Researcher: The target is a DUF2922 domain-containing protein from Bacillus: MTKQQYTYQVTFYLSDGKEISGRVTRDEDIGTCLNTLQDLIKNSKTICIPKIGTVIRTKYITHVKIIEVKNEND

The starting nanobody, numbered sequentially like the target, is: EVQLVESGGGLVQPGRSLTLSCAASGFFNQNIENGWYRQAPGKQRELVAAIVATYTNAADSVKGRFTISRDNAKNSIYLQMNSLRPEDTALYYCAATDYFDTSRRYWGQGTQVTVSS

Modelled complex:
Amino acid sequence: MTKQQYTYQVTFYLSDGKEISGRVTRDEDIGTCLNTLQDLIKNSKTICIPKIGTVIRTKYITHVKIIEVKNEND
Amino acid sequence: EVQLVESGGGLVQPGRSLTLSCAASGFFNQNIENGWYRQAPGKQRELVAAIVATYTNAADSVKGRFTISRDNAKNSIYLQMNSLRPEDTALYYCAATDYFDTSRRYWGQGTQVTVSS
Repeated sequence: MTKQQYTYQVTFYLSDGKEISGRVTRDEDIGTCLNTLQDLIKNSKTICIPKIGTVIRTKYITHVKIIEVKNEND
Repeated sequence: EVQLVESGGGLVQPGRSLTLSCAASGFFNQNIENGWYRQAPGKQRELVAAIVATYTNAADSVKGRFTISRDNAKNSIYLQMNSLRPEDTALYYCAATDYFDTSRRYWGQGTQVTVSS
């Protein structure tokens, strides 16, 4: 385990106006994470987020937002 | 339940190639990150290569030599290891991690790769 870890807030915006958000911890910068998310949406029919018990059909995602969370508390 | 079974390890001479396979059960989606990790005696377990959907990465020490791939129809993950060196000797583990919940990581039992004359 030699790489620095980053925490990101990822929000999926759905065509019905709902938002689904979660936090992920990755050892890659935000640009790489954004590229990975773009690839997942392009190449997957569903995205499964077990932590919140949710499966999203990718064709209903309008866009995705990712931001780094740097707060050490809360 | 999630199970990962590695195979393909063995003793090989330096410069040779080897393909590791990992049979996964309980996974059907492409948002799972699959990875190969290795642990040499006296060292910490380190990431060798990972794949999410079609996006791959590899550790600098193996770039250009090792290639990870995934066959979703067979629910299998592969590590093609070329130009093997003695320093690649390690116990190789297949891993599955939920991209969106890294506390959910699953490991196989490992398969031994030994590179020696």

Modeller: All structures here are computed models, and the binding outcomes drawn from them are predictions, not measurements.

Researcher: The binder's Y55, in CDR2, rests against target T32, and its backbone hydrogen-bonds to target D39. What does Y55→F do?

Modeller: The mutant ranks worse, and its pose is uncertain. Phenylalanine lacks only the hydroxyl, so a polar tip may be useful here.

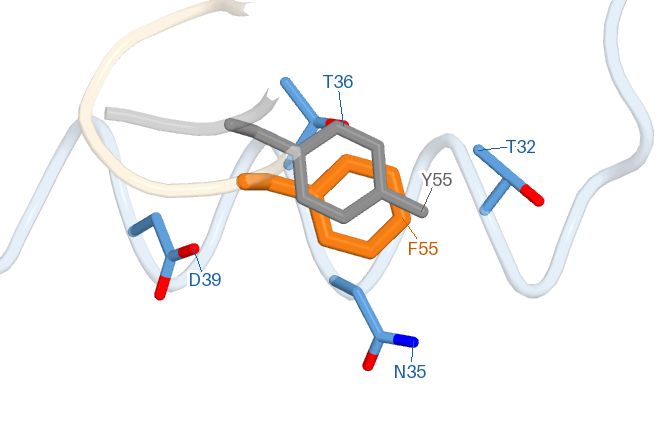
Y55→F near target T32 and D39, with the old side chain gray, the new one orange and target residues blue. These views use one predicted model apiece and draw its polar contacts as dashes; the text goes by what most predictions agree on, which may be fewer bonds.

Researcher: In CDR3, T102 only grazes target T25 and R26. How does T102→D compare with the start?

Modeller: Predicted affinity falls. No reliable pose emerges to explain it, though an added negative charge might be unwelcome near the target's D27 and E28.

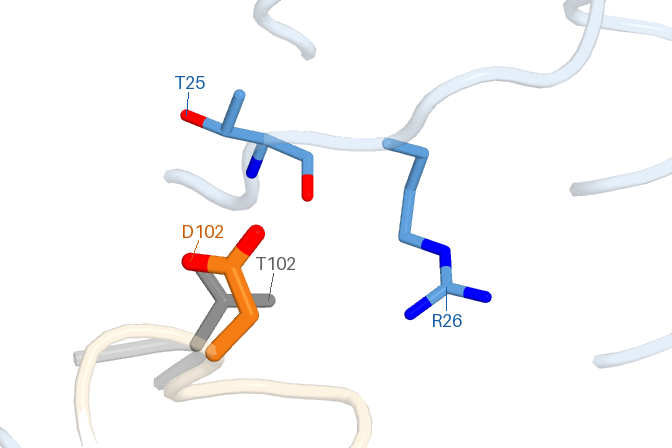
T102→D beside target T25 and R26.

Researcher: F100, also in CDR3, nestles among target F12, V24, L37, L40, I47 and I49. What about F100→Q?

Modeller: That is expected to hurt, and the mutant cannot be placed with confidence. Those target residues form a hydrophobic pocket, where a polar amide is probably a poor substitute for an aromatic ring.

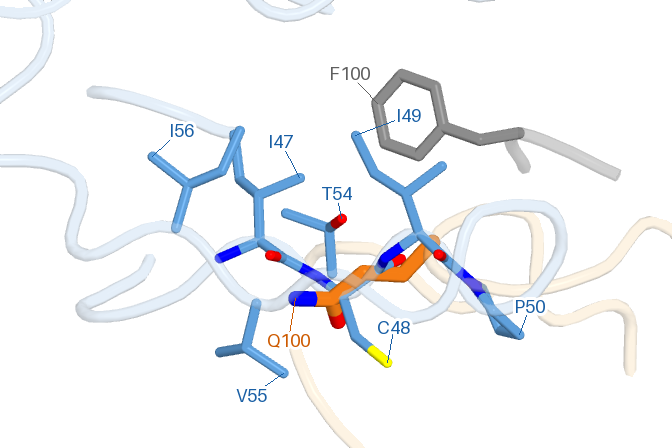
F100→Q laid onto the earlier pose, near target I47, I49 and P50.

Researcher: Its neighbour Y99 lies against target R26, T36 and L40. How does Y99→A fare?

Modeller: It ranks worse, with no dependable pose. Alanine is likely too short to cover the surface that the ring spans.

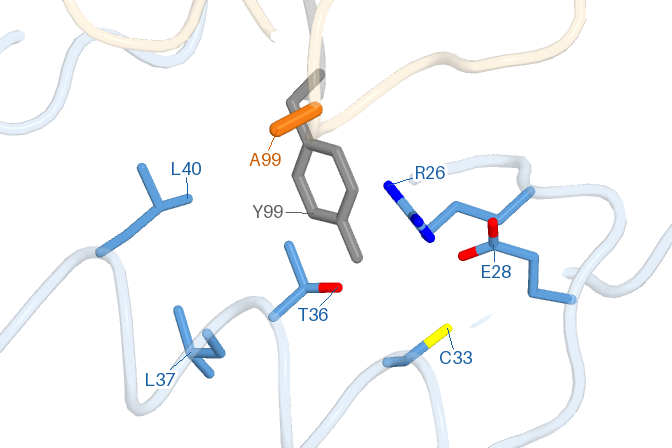
Y99→A with target R26, T36 and L40.

Researcher: The binder's T54, in CDR2, hydrogen-bonds to target D39 through both backbone and side chain. What follows from T54→G?

Modeller: The predicted effect is negative, and the new contacts are unclear. Glycine removes the hydroxyl and may loosen the loop that presents the backbone to D39.

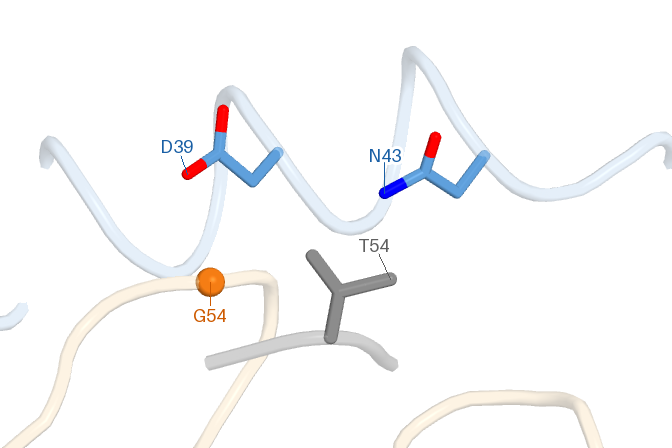
T54→G near target D39 and N43.

Researcher: D101 in CDR3 leans on target K51. What happens with D101→L?

Modeller: Predicted affinity drops, so the starting sequence remains the working design. The pose is unresolved, but an acidic side chain plausibly suits the nearby lysine better than a hydrophobic one.

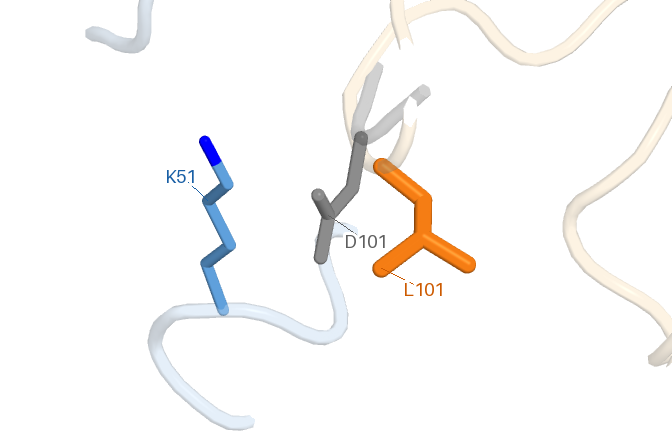
D101→L beside target K51.

Researcher: N57 in CDR2 just brushes target E28. What does N57→K do?

Modeller: It ranks far better and becomes the working design. The lysine forms salt bridges with target D27 and E28, which apparently outweigh its closeness to the positive target R26. Elsewhere, binder N29 gains contact with target C48, while binder V52 loses target L40.

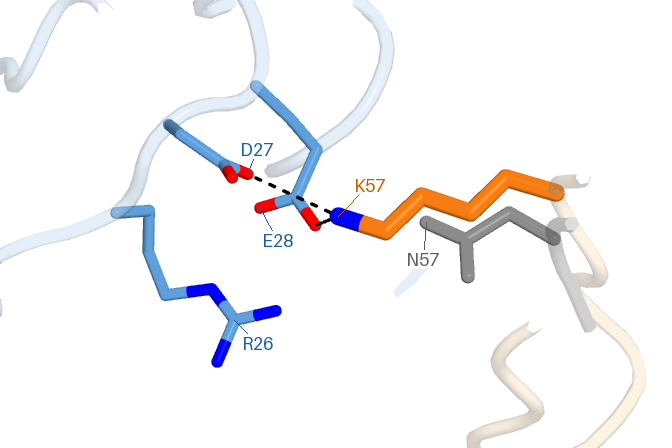
N57→K with target R26, D27 and E28.

Researcher: With K57 in place, binder Y99 still touches target R26, T36 and L40. What about Y99→F?

Modeller: The mutation is expected to hurt. The ring keeps those contacts and adds target L37, while binder R104 loses target P50. The hydroxyl may matter, though the contacts do not show how.

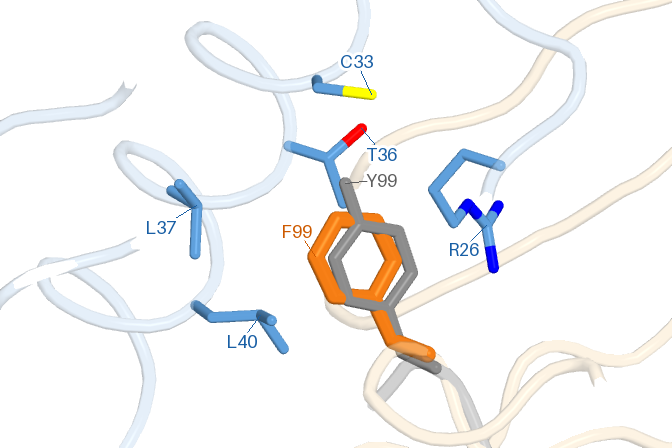
Y99→F among target R26, T36, L37 and L40.

Researcher: Binder Y55 sits against target T32 in the working design. How does Y55→Q compare?

Modeller: It ranks about the same, so tyrosine stays. Glutamine touches target D39 instead, suggesting that a long, polar-tipped side chain can serve here without a ring.

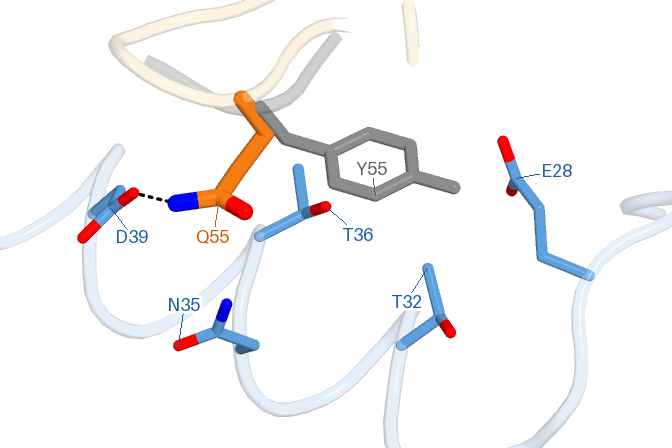
Y55→Q near target T32, T36 and D39.

Researcher: V52 in CDR2 contacts target T36. What comes of V52→F?

Modeller: Predicted affinity falls. The ring keeps T36 and reaches target L40, but binder A53 loses target D39 and L40, and binder Y99 also loses L40. The extra bulk seems to displace its neighbours.

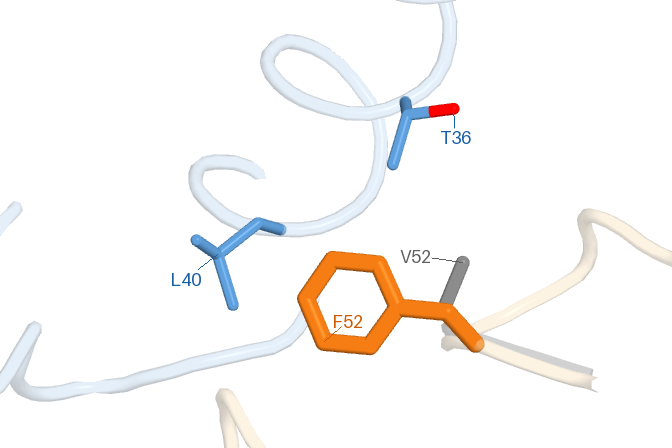
V52→F beside target T36 and L40.

Researcher: Binder F100 still occupies the pocket of target F12, V24, L37, L40, I47 and I49. And F100→R?

Modeller: That mutant ranks far worse and has no trustworthy pose. Burying a charge among hydrophobic residues is probably costly, consistent with the glutamine result at this position.

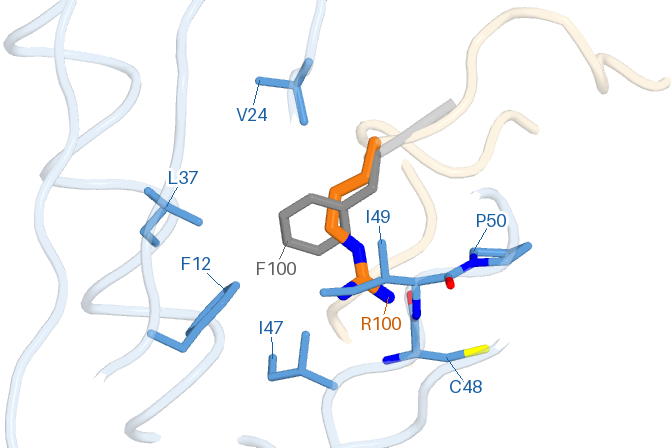
F100→R laid onto the earlier pose, among target F12, V24, L37, I47 and I49.

Researcher: Binder T102 lightly skims target T25 and R26. What does T102→Q change?

Modeller: Predicted affinity is essentially unchanged, and threonine stays. Glutamine hydrogen-bonds to the backbone of target T25, but binder F100 loses target L40, so gain and loss may cancel.

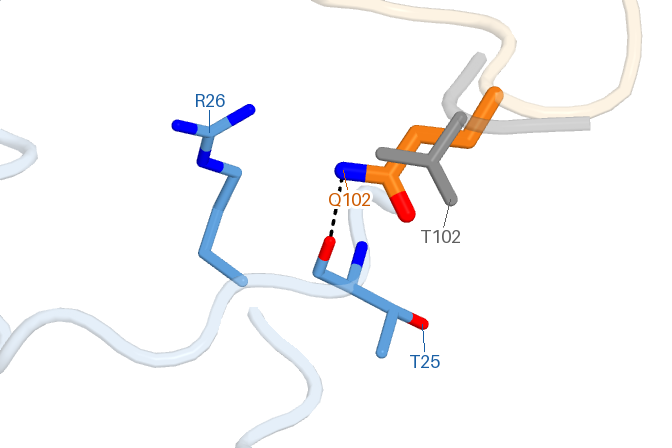
T102→Q with target T25 and R26.

Researcher: Returning to binder Y55 and its contact with target T32, how does Y55→P fare?

Modeller: The predicted effect is negative. Proline makes no lasting target contact, and binder D98 loses target P50. Binder Q30, V52 and K57 gain contacts with target T46, L40 and E28 respectively, but these apparently cannot make up for the missing tyrosine.

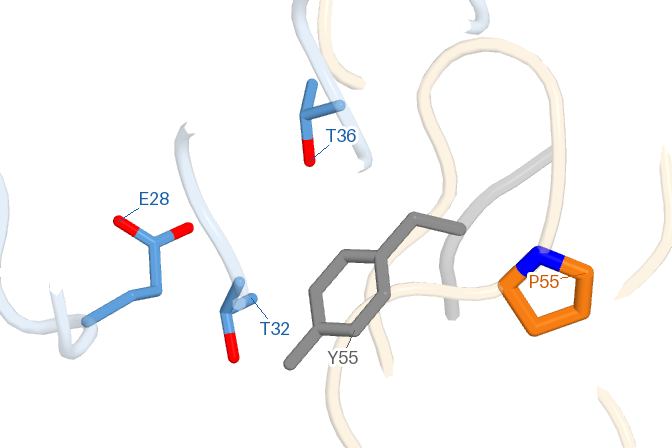
Y55→P near target E28, T32 and T36.

Researcher: And Y55→A, replacing that same ring against target T32 with a methyl group?

Modeller: It ranks worse. Its backbone hydrogen-bonds to target D39, but the T32 contact is gone. Together, the substitutions here suggest that both reach and a polar end count.

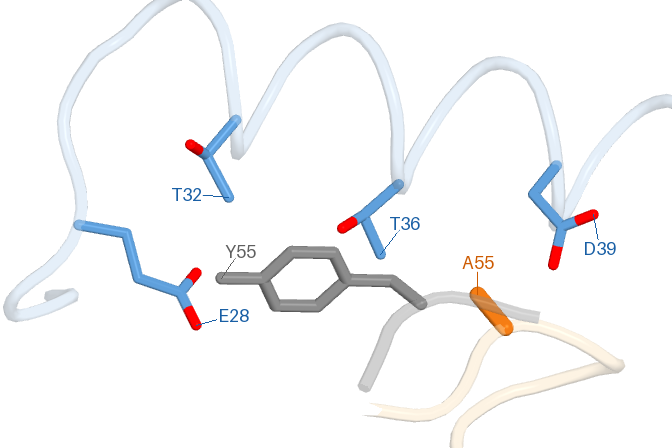
Y55→A with target T32 and D39.

Researcher: What about Y99→R, where the binder's ring meets target R26, T36 and L40?

Modeller: Predicted affinity falls sharply, and the placement is uncertain. Arginine gives up the ring and would bring positive charge close to target R26, both plausible penalties.

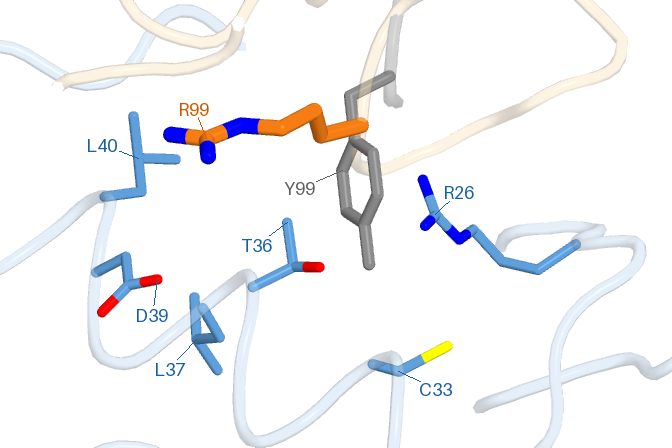
Y99→R near target R26, T36 and L40.

Researcher: A53 in CDR2 touches target D39 and L40. What does A53→V do?

Modeller: The predicted effect is neutral, so alanine stays. Valine keeps both contacts and adds target N43, perhaps offset by binder Y99 losing target L40.

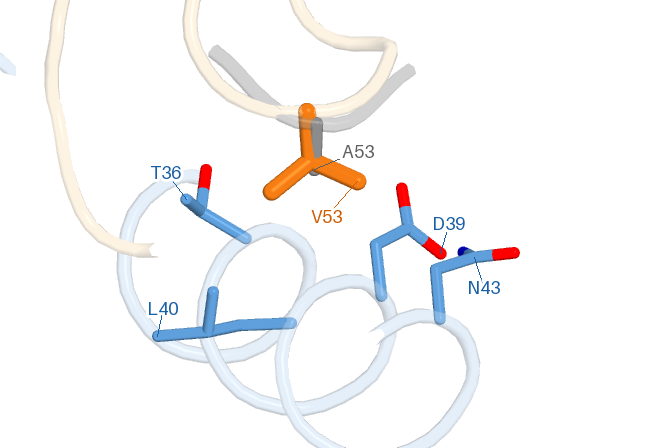
A53→V beside target D39, L40 and N43.

Researcher: N31 in CDR1 rests on target L40 and hydrogen-bonds to the backbone of target C48. How does N31→Q compare?

Modeller: Predicted affinity rises greatly, and Q31 joins K57 in the working design. Glutamine keeps both interactions and also packs against C48, so its extra methylene probably improves the fit. Binder Y99 gains target V24 and binder D101 gains target P50, while binder N29, V52 and R104 lose target C48, T36 and P50 respectively.

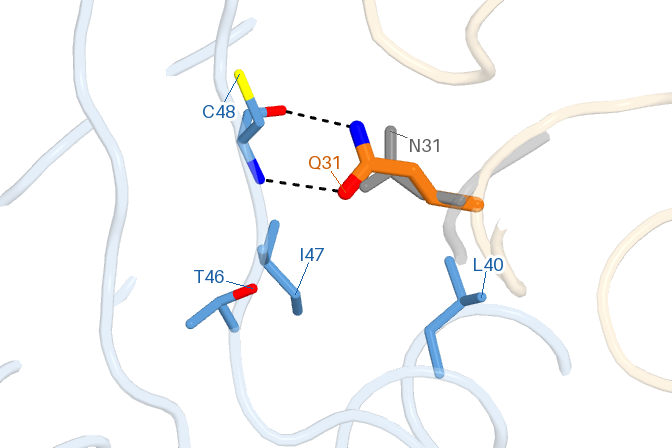
N31→Q with target L40, I47 and C48.

Researcher: E33 in CDR1 forms a salt bridge with target R26 and lies near the like-charged target E28. What about E33→L?

Modeller: It ranks far worse, without a reliable pose. Losing the salt bridge likely costs much more than relieving the repulsion returns.

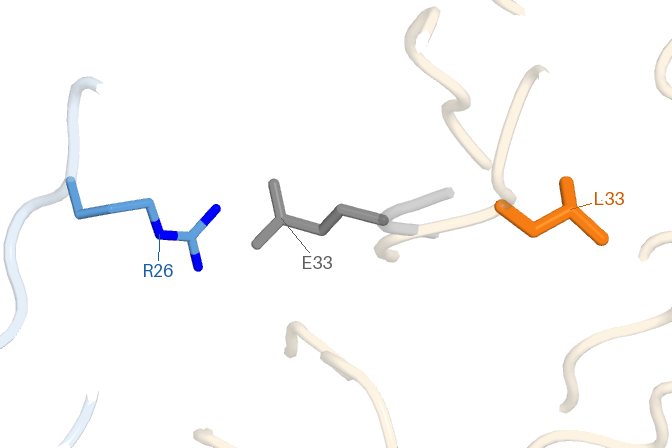
E33→L laid onto the earlier pose, beside target R26.

Researcher: Binder A53 now contacts target L40. What happens with A53→Y?

Modeller: It is expected to hurt badly. Tyrosine leaves L40 for target D39 and N43, hydrogen-bonding to the latter. Binder Q30 and Y55 gain hydrogen bonds too, but binder T54 loses its bond and packing with target D39. The large ring probably shifts CDR2 out of a more favorable arrangement.

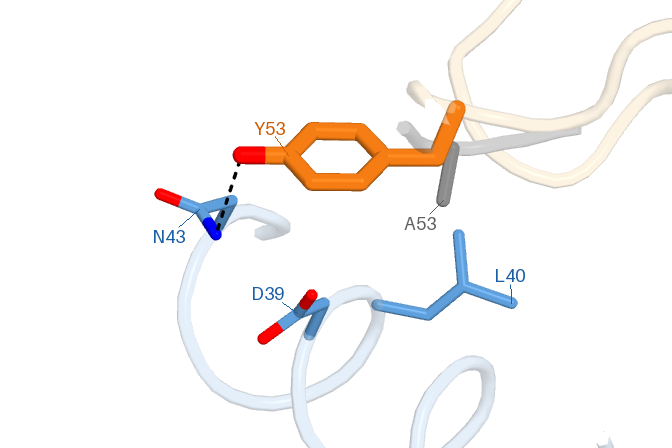
A53→Y near target D39, L40 and N43.

Researcher: Which design ranks best overall?

Modeller: The one carrying N57→K and N31→Q, which ranks far better than the start and has a confidently predicted interface: EVQLVESGGGLVQPGRSLTLSCAASGFFNQQIENGWYRQAPGKQRELVAAIVATYTKAADSVKGRFTISRDNAKNSIYLQMNSLRPEDTALYYCAATDYFDTSRRYWGQGTQVTVSS

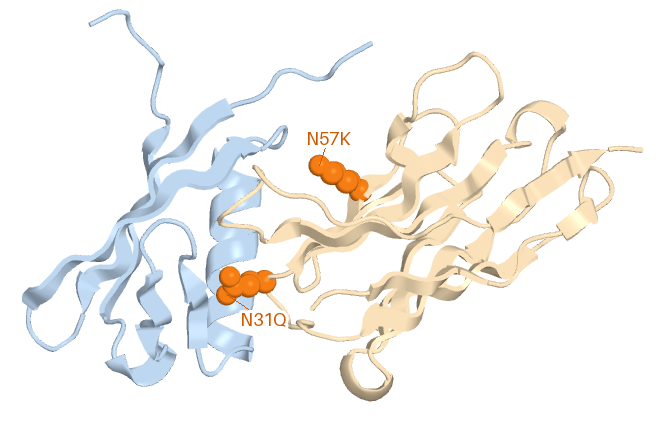
The final complex, with the target pale blue, the binder pale orange and the side chains changed by N31→Q and N57→K as orange spheres.

Researcher: What does this target want from a binder?

Modeller: The predictions favor a hydrophobic ring at binder position 100, filling the pocket around target F12, V24 and I47, with tyrosine beside it at 99. They favor complementary charges, with binder E33 facing target R26 and binder K57 facing target D27 and E28. Glutamine suits binder position 31, reaching the backbone of target C48, and threonine suits 54, bonding to target D39. On the binder, they also prefer small side chains at 52 and 53, a long, polar-tipped one at 55, and aspartate over leucine at 101.

They disfavor polar or charged residues at binder position 100, replacing Y99 or E33, aspartate at 102, and aromatic bulk at 52 or 53, where new contacts come at the expense of existing ones.